# Nanobody substitutions against a DUF5678 domain-containing protein

The surface that the nanobody covered on this DUF5678 domain-containing protein was largely nonpolar. It comprised one face of a helix near the N-terminus, a strand with the loop following it, and a leucine-rich C-terminal end. All structures and binding effects described here were computed, and none was measured.

Target sequence: MKENMQNNLDLATMDSWYADHFEELLEKYAGKAIAVLNNEVVAVADTEQEADQLAREEHPNQVPLVLAIPTEEELVCLL

Starting nanobody (VHH) sequence: DVQLVESGGGLVQPGGSLRLSCAASESISITDIMAWYRQGPGEQRELVAVILYFDFTKYADSVKGRFTISRDNAKNMVYLLMSNLRPEDTAVYYCNRLNGEPWGQGTQVTVSS

In silico complex, binder last:
């Protein structure tokens, strides 16, 4: 599968995955950046740049989706 | 720093609706988390709605089901559609990146008979 085709398929399911796992991601990774491949967290770091680098070192032929996870404090009154 | 200009506030009766707009001076990235806050008289600014990645949204319990946050990144706009407004919704409303600075001047919403 071409990299763009694989990324497009992953993105087509990412909105559901993010919505379904939002509270888990907040609990586990608040204030961190995560890199996601195939609907799995494959790297966690303090910054998006670090998470991206870690994911690419482990999975050099894939392009991760990198997300910063807010803290509960940043989302106070919504949780 | 991105400058944010809020508009669309006004005086409205209870049960009414308003749509607030937030114009950003620079492009809003699809990875930005954008939010609406409000500050009532003598109160601290509080978060009322957030739009996250993939337009996933969360709301304060006090506005859930009545307010809708949305954005149009091509136009550098964030919106807050407020319906079934109540007097306790009276506040100055601000938009920003989540936990961002600086703040704009906000837009006053007054819900009164």
């Amino acid at each position: 599968m071409k990299e763009n085709m694989q990324n497009n398929l992953d993105l087509a399911t990412m909105d559901s995955w993010y919505a379904d796992h939002f509270e888990e991601l907040l609990e586990k990774y608040a204030g961190k950046a995560i890199a996601v491949l195939n609907n799995e967290v494959v790297a966690v770091a303090d910054t998006e740049q670090e998470a991206d680098q870690l994911a690419r070192e482990e999975h050099p032929n894939q392009v991760p989706l990198v997300l910063a996870i807010p803290t509960e404090e940043e989302l106070v009154c919504l949780l | 720093d991105v400058q944010l200009v809020e508009s669309g506030g006004g005086l409205v009766q209870p049960g009414g609706s308003l749509r607030l707009s937030c114009a950003a001076s620079e492009s809003i990235s699809i990875t930005d988390i954008m939010a609406w806050y409000r500050q009532g008289p003598g109160e601290q600014r509080e978060l009322v709605a957030v739009i996250l990645y993939f337009d996933f949204t969360k709301y304060a319990d006090s506005v859930k089901g009545r307010f809708t946050i949305s954005r149009d990144n091509a136009k550098n706009m964030v919106y807050l559609l407020m319906s079934n407004l109540r007097p306790e919704d009276t506040a100055v409303y601000y938009c920003n990146r989540l936990n961002g600075e600086p703040w704009g001047q906000g837009t006053q919403v007054t819900v009164s008979s």

Residues were numbered sequentially along each chain, not by an antibody scheme. Each variant carried one substitution in the running best, initially the starting design, and was compared with it.

## Contacts with the target's helix and strand

The substitution Y53P replaced a CDR2 tyrosine that lay against target Y18, L67 and A68 and hydrogen-bonded to the backbone of A68. The variant was predicted to bind more tightly and became the running best. Proline kept the contacts with Y18 and L67 but not those with A68, while binder T31 came to rest on L67. Its ring restricts the backbone and may have held CDR2 in a shape that suited this surface, outweighing the lost hydrogen bond.

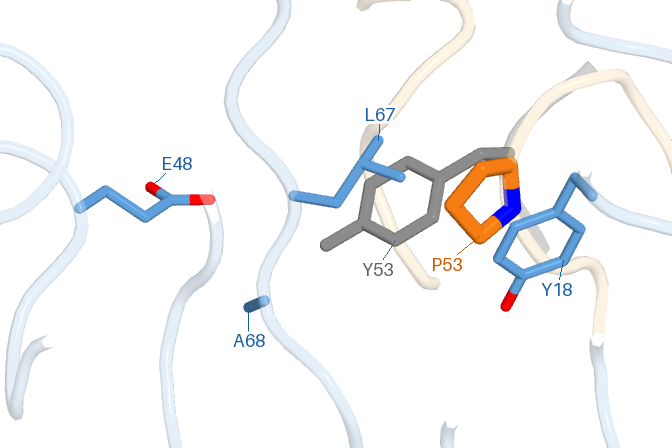
Y53P near target Y18, L67 and A68, with the old side chain in gray, the new one in orange and target residues in blue. Here and below, any dashes link polar atoms that lie close in one sampled model; a bond that most other predictions lack is treated as absent in the text.

F56Y added a hydroxyl to a CDR2 ring that covered Y18, A19 and F22 on the target helix. Predicted binding was about the same, and phenylalanine stayed. Tyrosine touched Y18 and A19 but not F22, suggesting that this position's contact with F22 was dispensable.

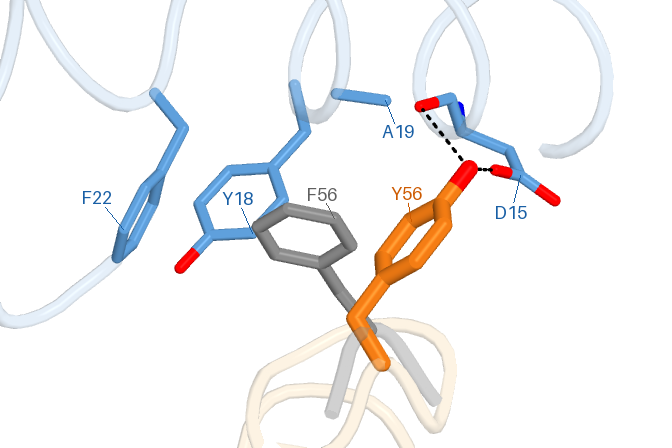
F56Y beside target D15, Y18, A19 and F22.

In CDR1, T31N exchanged the threonine resting on target L67 for asparagine. This variant was predicted to bind far more weakly. Asparagine only grazed L65, V66 and L67, and its polar amide was probably a poor replacement for threonine's methyl group against this nonpolar strand.

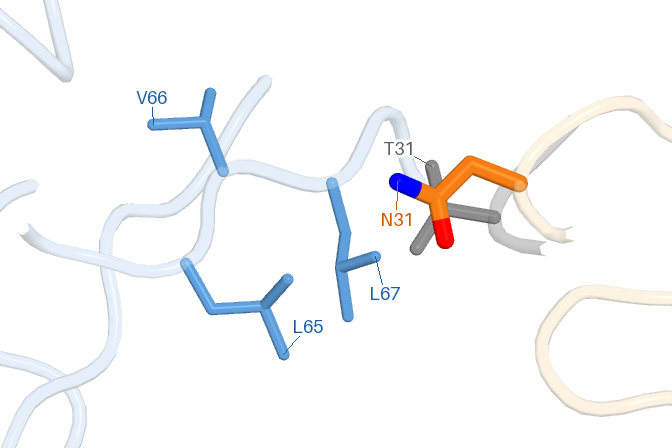
T31N beside target L65, V66 and L67.

## The target's C-terminal end

Binder N99, in CDR3, lay against target E74 and formed a hydrogen bond with it. With N99F, the nanobody was predicted to bind more weakly. The ring still touched E74 but could not donate a hydrogen bond, and binder V50 lost its contact with target L75. The acidic side chain apparently preferred a polar partner.

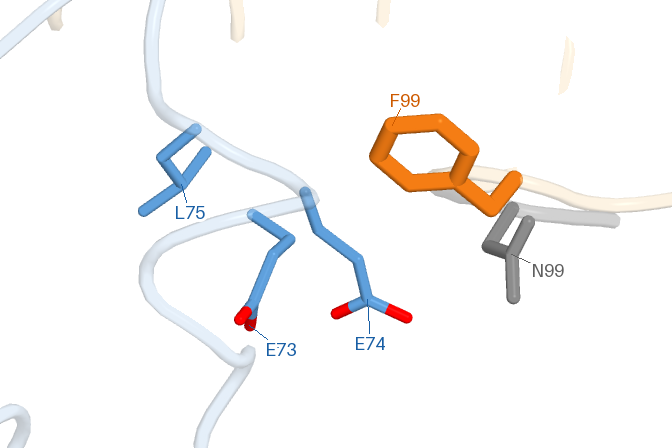
N99F beside target E73, E74 and L75.

Y59F removed the hydroxyl from a CDR2 tyrosine that only brushed target C77 and L78. Predicted binding was essentially unchanged, so the substitution was not kept. Phenylalanine made the same faint contacts, consistent with a peripheral position where the hydroxyl contributed little.

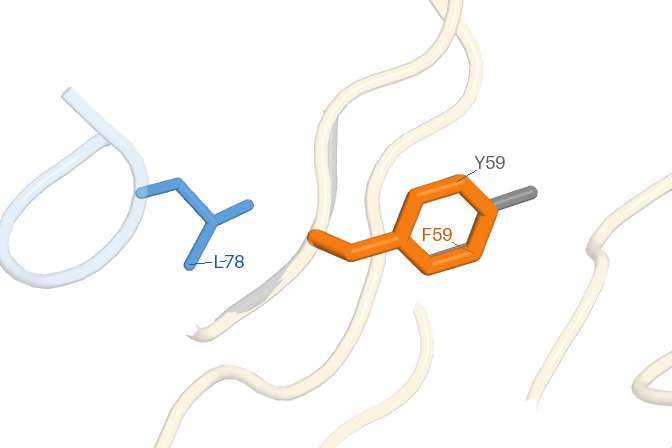
Y59F near target L78.

## Nonpolar contacts in CDR2 and CDR3

P53M put a long, flexible side chain in place of the proline that sat against target Y18 and L67. The resulting nanobody was predicted to bind much more weakly. It could not be placed reliably on the target, so its contacts could not be interpreted. Loss of proline's backbone constraint was one possible cause.

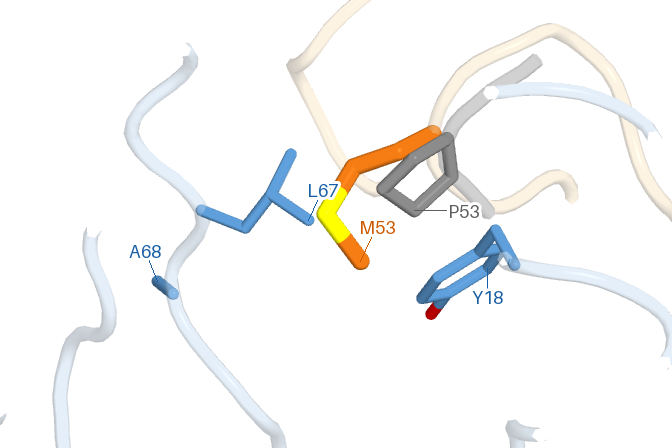
P53M with target Y18, L67 and A68.

P53V replaced the same proline, next to target Y18 and L67, with a residue of similar size. This variant too was predicted to bind far more weakly. Valine reached both residues, but three contacts elsewhere disappeared: binder T31 with target L67, binder V50 with target L75, and binder L98 with target P70. Taken with tyrosine and methionine, this suggested that proline mattered more for positioning the loop than for its nonpolar surface.

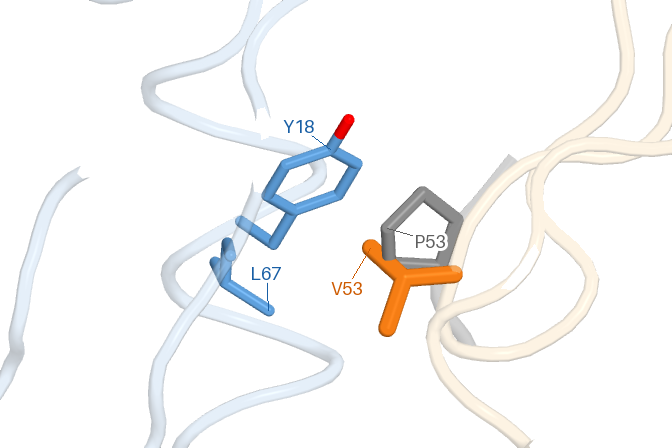
P53V beside target Y18 and L67.

The CDR3 substitution L98N made polar a side chain that spanned target P70, E74 and L75. Much weaker binding was predicted. Asparagine held no stable contact with the target, binder V50 left target L75, and binder F56 and K58 both left target F22. Losses this widespread implied that the leucine helped to seat the whole nanobody.

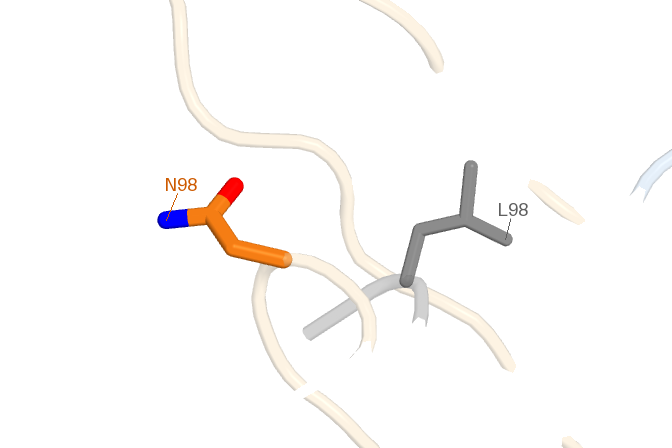
L98N, with the previous binder superimposed on the new pose and no target residue near enough to draw.

L52G removed the CDR2 side chain that lay against the rings of target Y18 and F22. The variant was predicted to bind far more weakly, and no dependable binding arrangement emerged. Glycine could have left a gap beside the two rings and loosened the loop, although the uncertain structure could not confirm either effect.

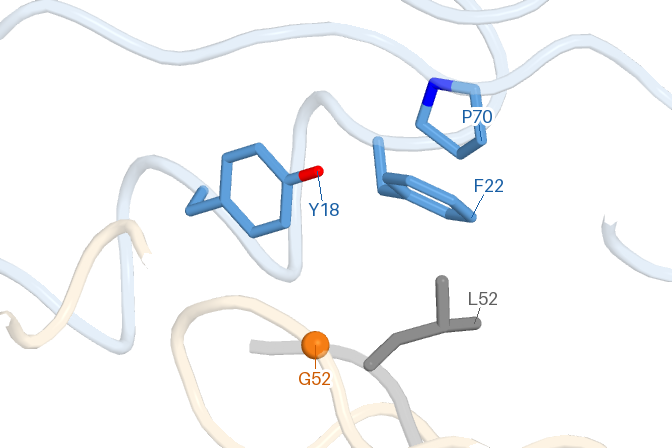
L52G with target Y18, F22 and P70.

## The helix face and the region around target P70

F56I exchanged the binder ring over target Y18, A19 and F22 for a branched aliphatic group. The variant was predicted to bind about as tightly as the running best and was not retained. Isoleucine kept Y18 and A19 and gave up F22, indicating that a nonpolar side chain could serve here without being aromatic.

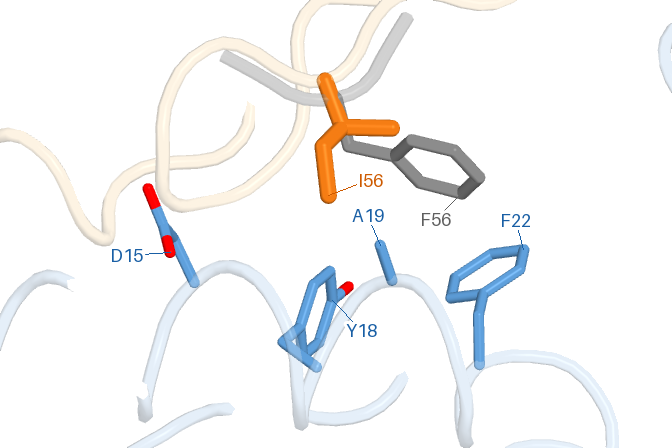
F56I beside target D15, Y18, A19 and F22.

Binder I33, in CDR1, rested on target P70. When I33Y enlarged it, the nanobody was predicted to bind more weakly. Tyrosine touched A68 and P70 and formed hydrogen bonds to target Y18 and the A68 backbone. However, binder F56 gained target D15 while losing F22, and binder V50 lost target L75. The bulky ring may have shifted the nanobody at a cost that the new hydrogen bonds did not repay.

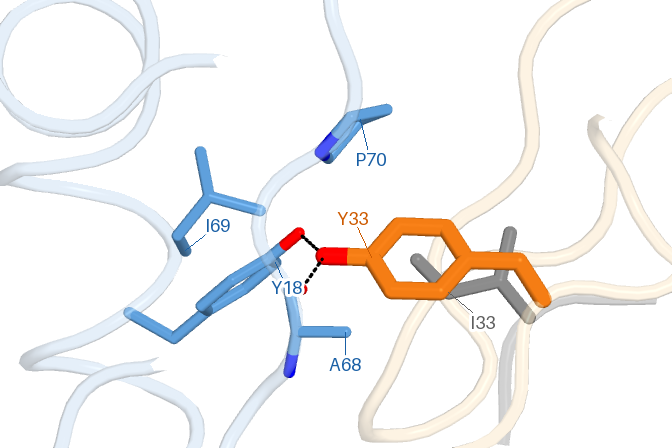
I33Y beside target Y18, A68, I69 and P70.

F56W placed a larger ring system where the binder's phenylalanine met target Y18, A19 and F22. Predicted binding hardly differed, and the running best stood. Tryptophan touched D15, Y18 and A19 and hydrogen-bonded to D15, but lost F22. The gain and loss may have balanced, or a hydrogen bond at this spot may have been worth little.

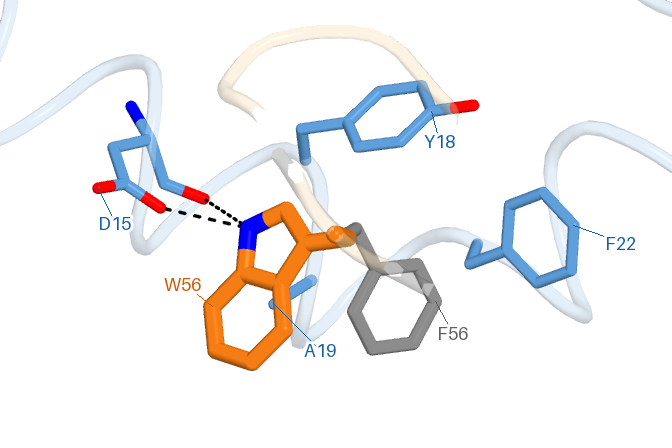
F56W beside target D15, Y18, A19 and F22.

I33V shortened by one carbon the binder isoleucine that touched target P70. The nanobody was then predicted to bind more weakly. Valine made no lasting contact with the target, presumably because it fell short of P70. With both a larger and a smaller residue faring worse, this position appeared sensitive to size.

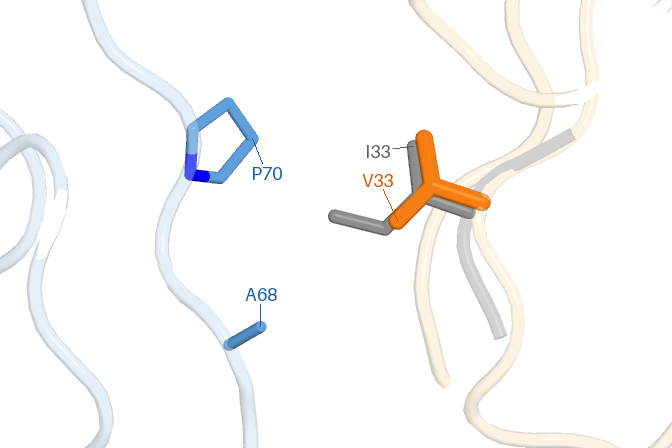
I33V near target A68 and P70.

## CDR2 around target Y18 and F22

K58L replaced a CDR2 lysine that lay against target F22 and L78. This variant was predicted to bind more tightly, and it became the running best, now carrying both Y53P and K58L. Leucine touched the same two residues. The likely gain was therefore one of chemistry, with a wholly nonpolar side chain replacing a charged one next to two hydrophobic partners.

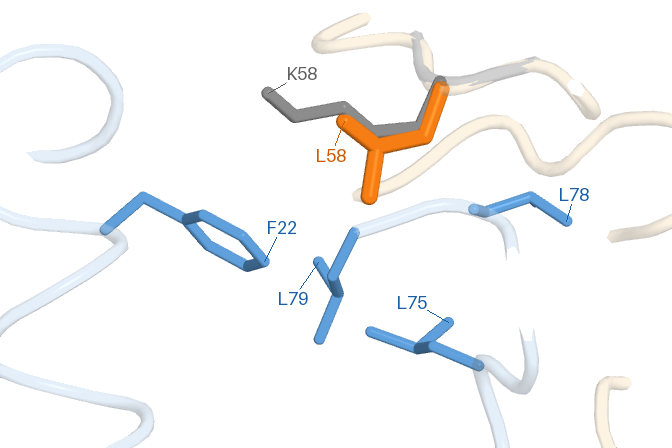
K58L beside target F22, L75, L78 and L79.

L52M substituted an unbranched side chain for the binder leucine against target Y18 and F22. The variant was predicted to bind more weakly. Methionine kept both contacts and added P70, and binder L58 reached target L75, so the contacts alone did not explain the decline. Leucine's compact, less flexible shape may have fitted the rings better.

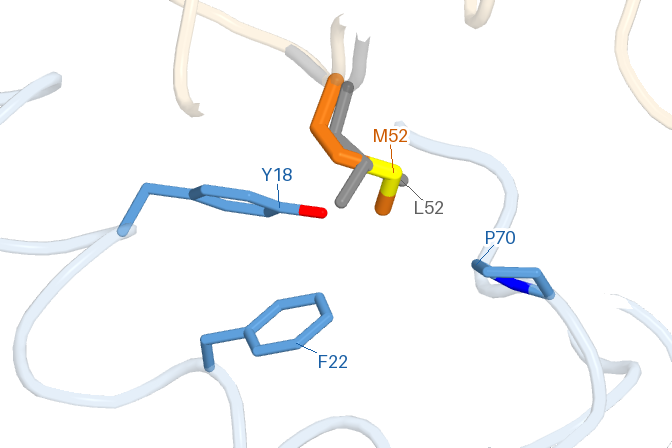
L52M beside target Y18, F22 and P70.

L52P changed that same leucine, in contact with target Y18 and F22, to proline. Binding was predicted to be far weaker. Proline retained only Y18, although binder T31 gained a contact with target L65. Its short ring probably could not reach F22, and two consecutive prolines may have distorted CDR2.

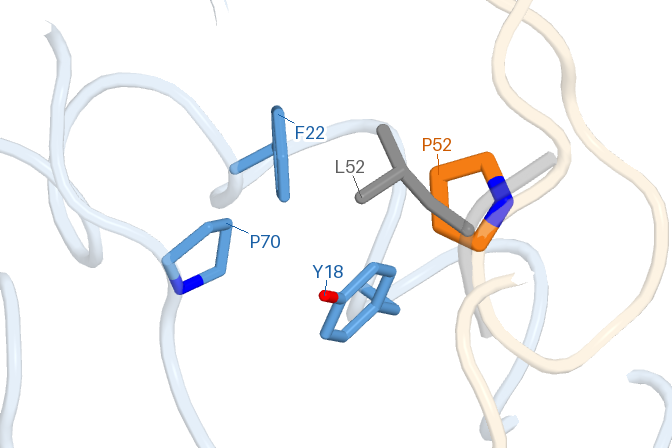
L52P beside target Y18, F22 and P70.

F56T introduced a small polar residue in place of the binder ring over target Y18, A19 and F22. The variant was predicted to bind more weakly. Threonine touched only Y18. Because tyrosine, isoleucine and tryptophan had all given up F22 without penalty, the decline more likely reflected the loss of A19 and of nonpolar bulk over the helix.

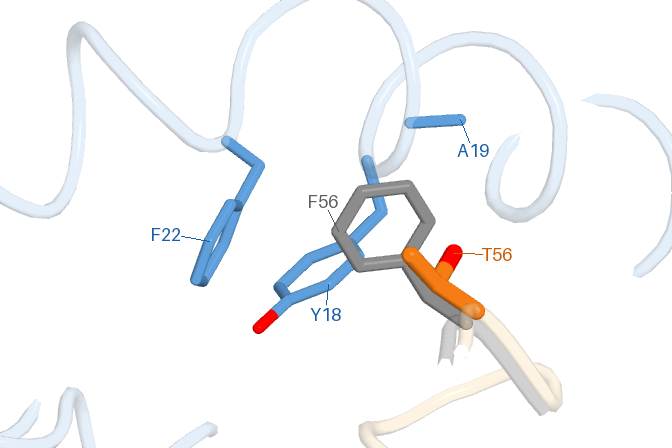
F56T beside target Y18, A19 and F22.

## The interface as a whole

The best design overall carried Y53P and K58L and was predicted to bind far more tightly than the starting nanobody. Confidence in its modelled interface was moderate.

Final nanobody sequence: DVQLVESGGGLVQPGGSLRLSCAASESISITDIMAWYRQGPGEQRELVAVILPFDFTLYADSVKGRFTISRDNAKNMVYLLMSNLRPEDTAVYYCNRLNGEPWGQGTQVTVSS

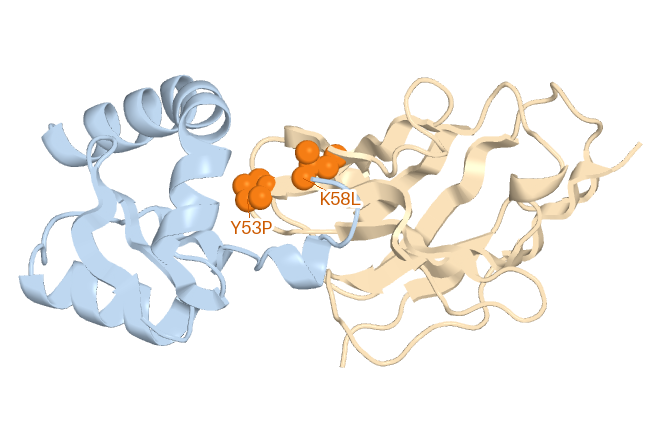
The final complex, with the target in pale blue, the binder in pale orange and the side chains that differ from the start as orange spheres.

The predictions favored close-fitting nonpolar side chains over most of this target. In binder CDR2, they favored leucine at 52 against target Y18 and F22, proline at 53 against Y18 and L67, and leucine over lysine at 58 against F22 and L78. Position 56 accepted several sizeable, mostly nonpolar residues that covered Y18 and A19, and position 59 was indifferent to its hydroxyl. In the other loops, the preferred residues were threonine at 31 on target L67, isoleucine at 33 on P70, leucine at 98 across P70, E74 and L75, and asparagine at 99 as a hydrogen-bond partner for E74.

Binder F54 also lay across target M14, D15, Y18, L65 and L67, and binder L47 and V50 covered L75 and L78, but these positions were never varied.

The predictions argued against asparagine at binder positions 31 and 98, a small polar residue at 56, a nonpolar ring at 99, and every tested departure from I33, L52 or P53. Extra contacts or hydrogen bonds did not by themselves improve predicted binding, and both retained substitutions added no new partner at their own positions.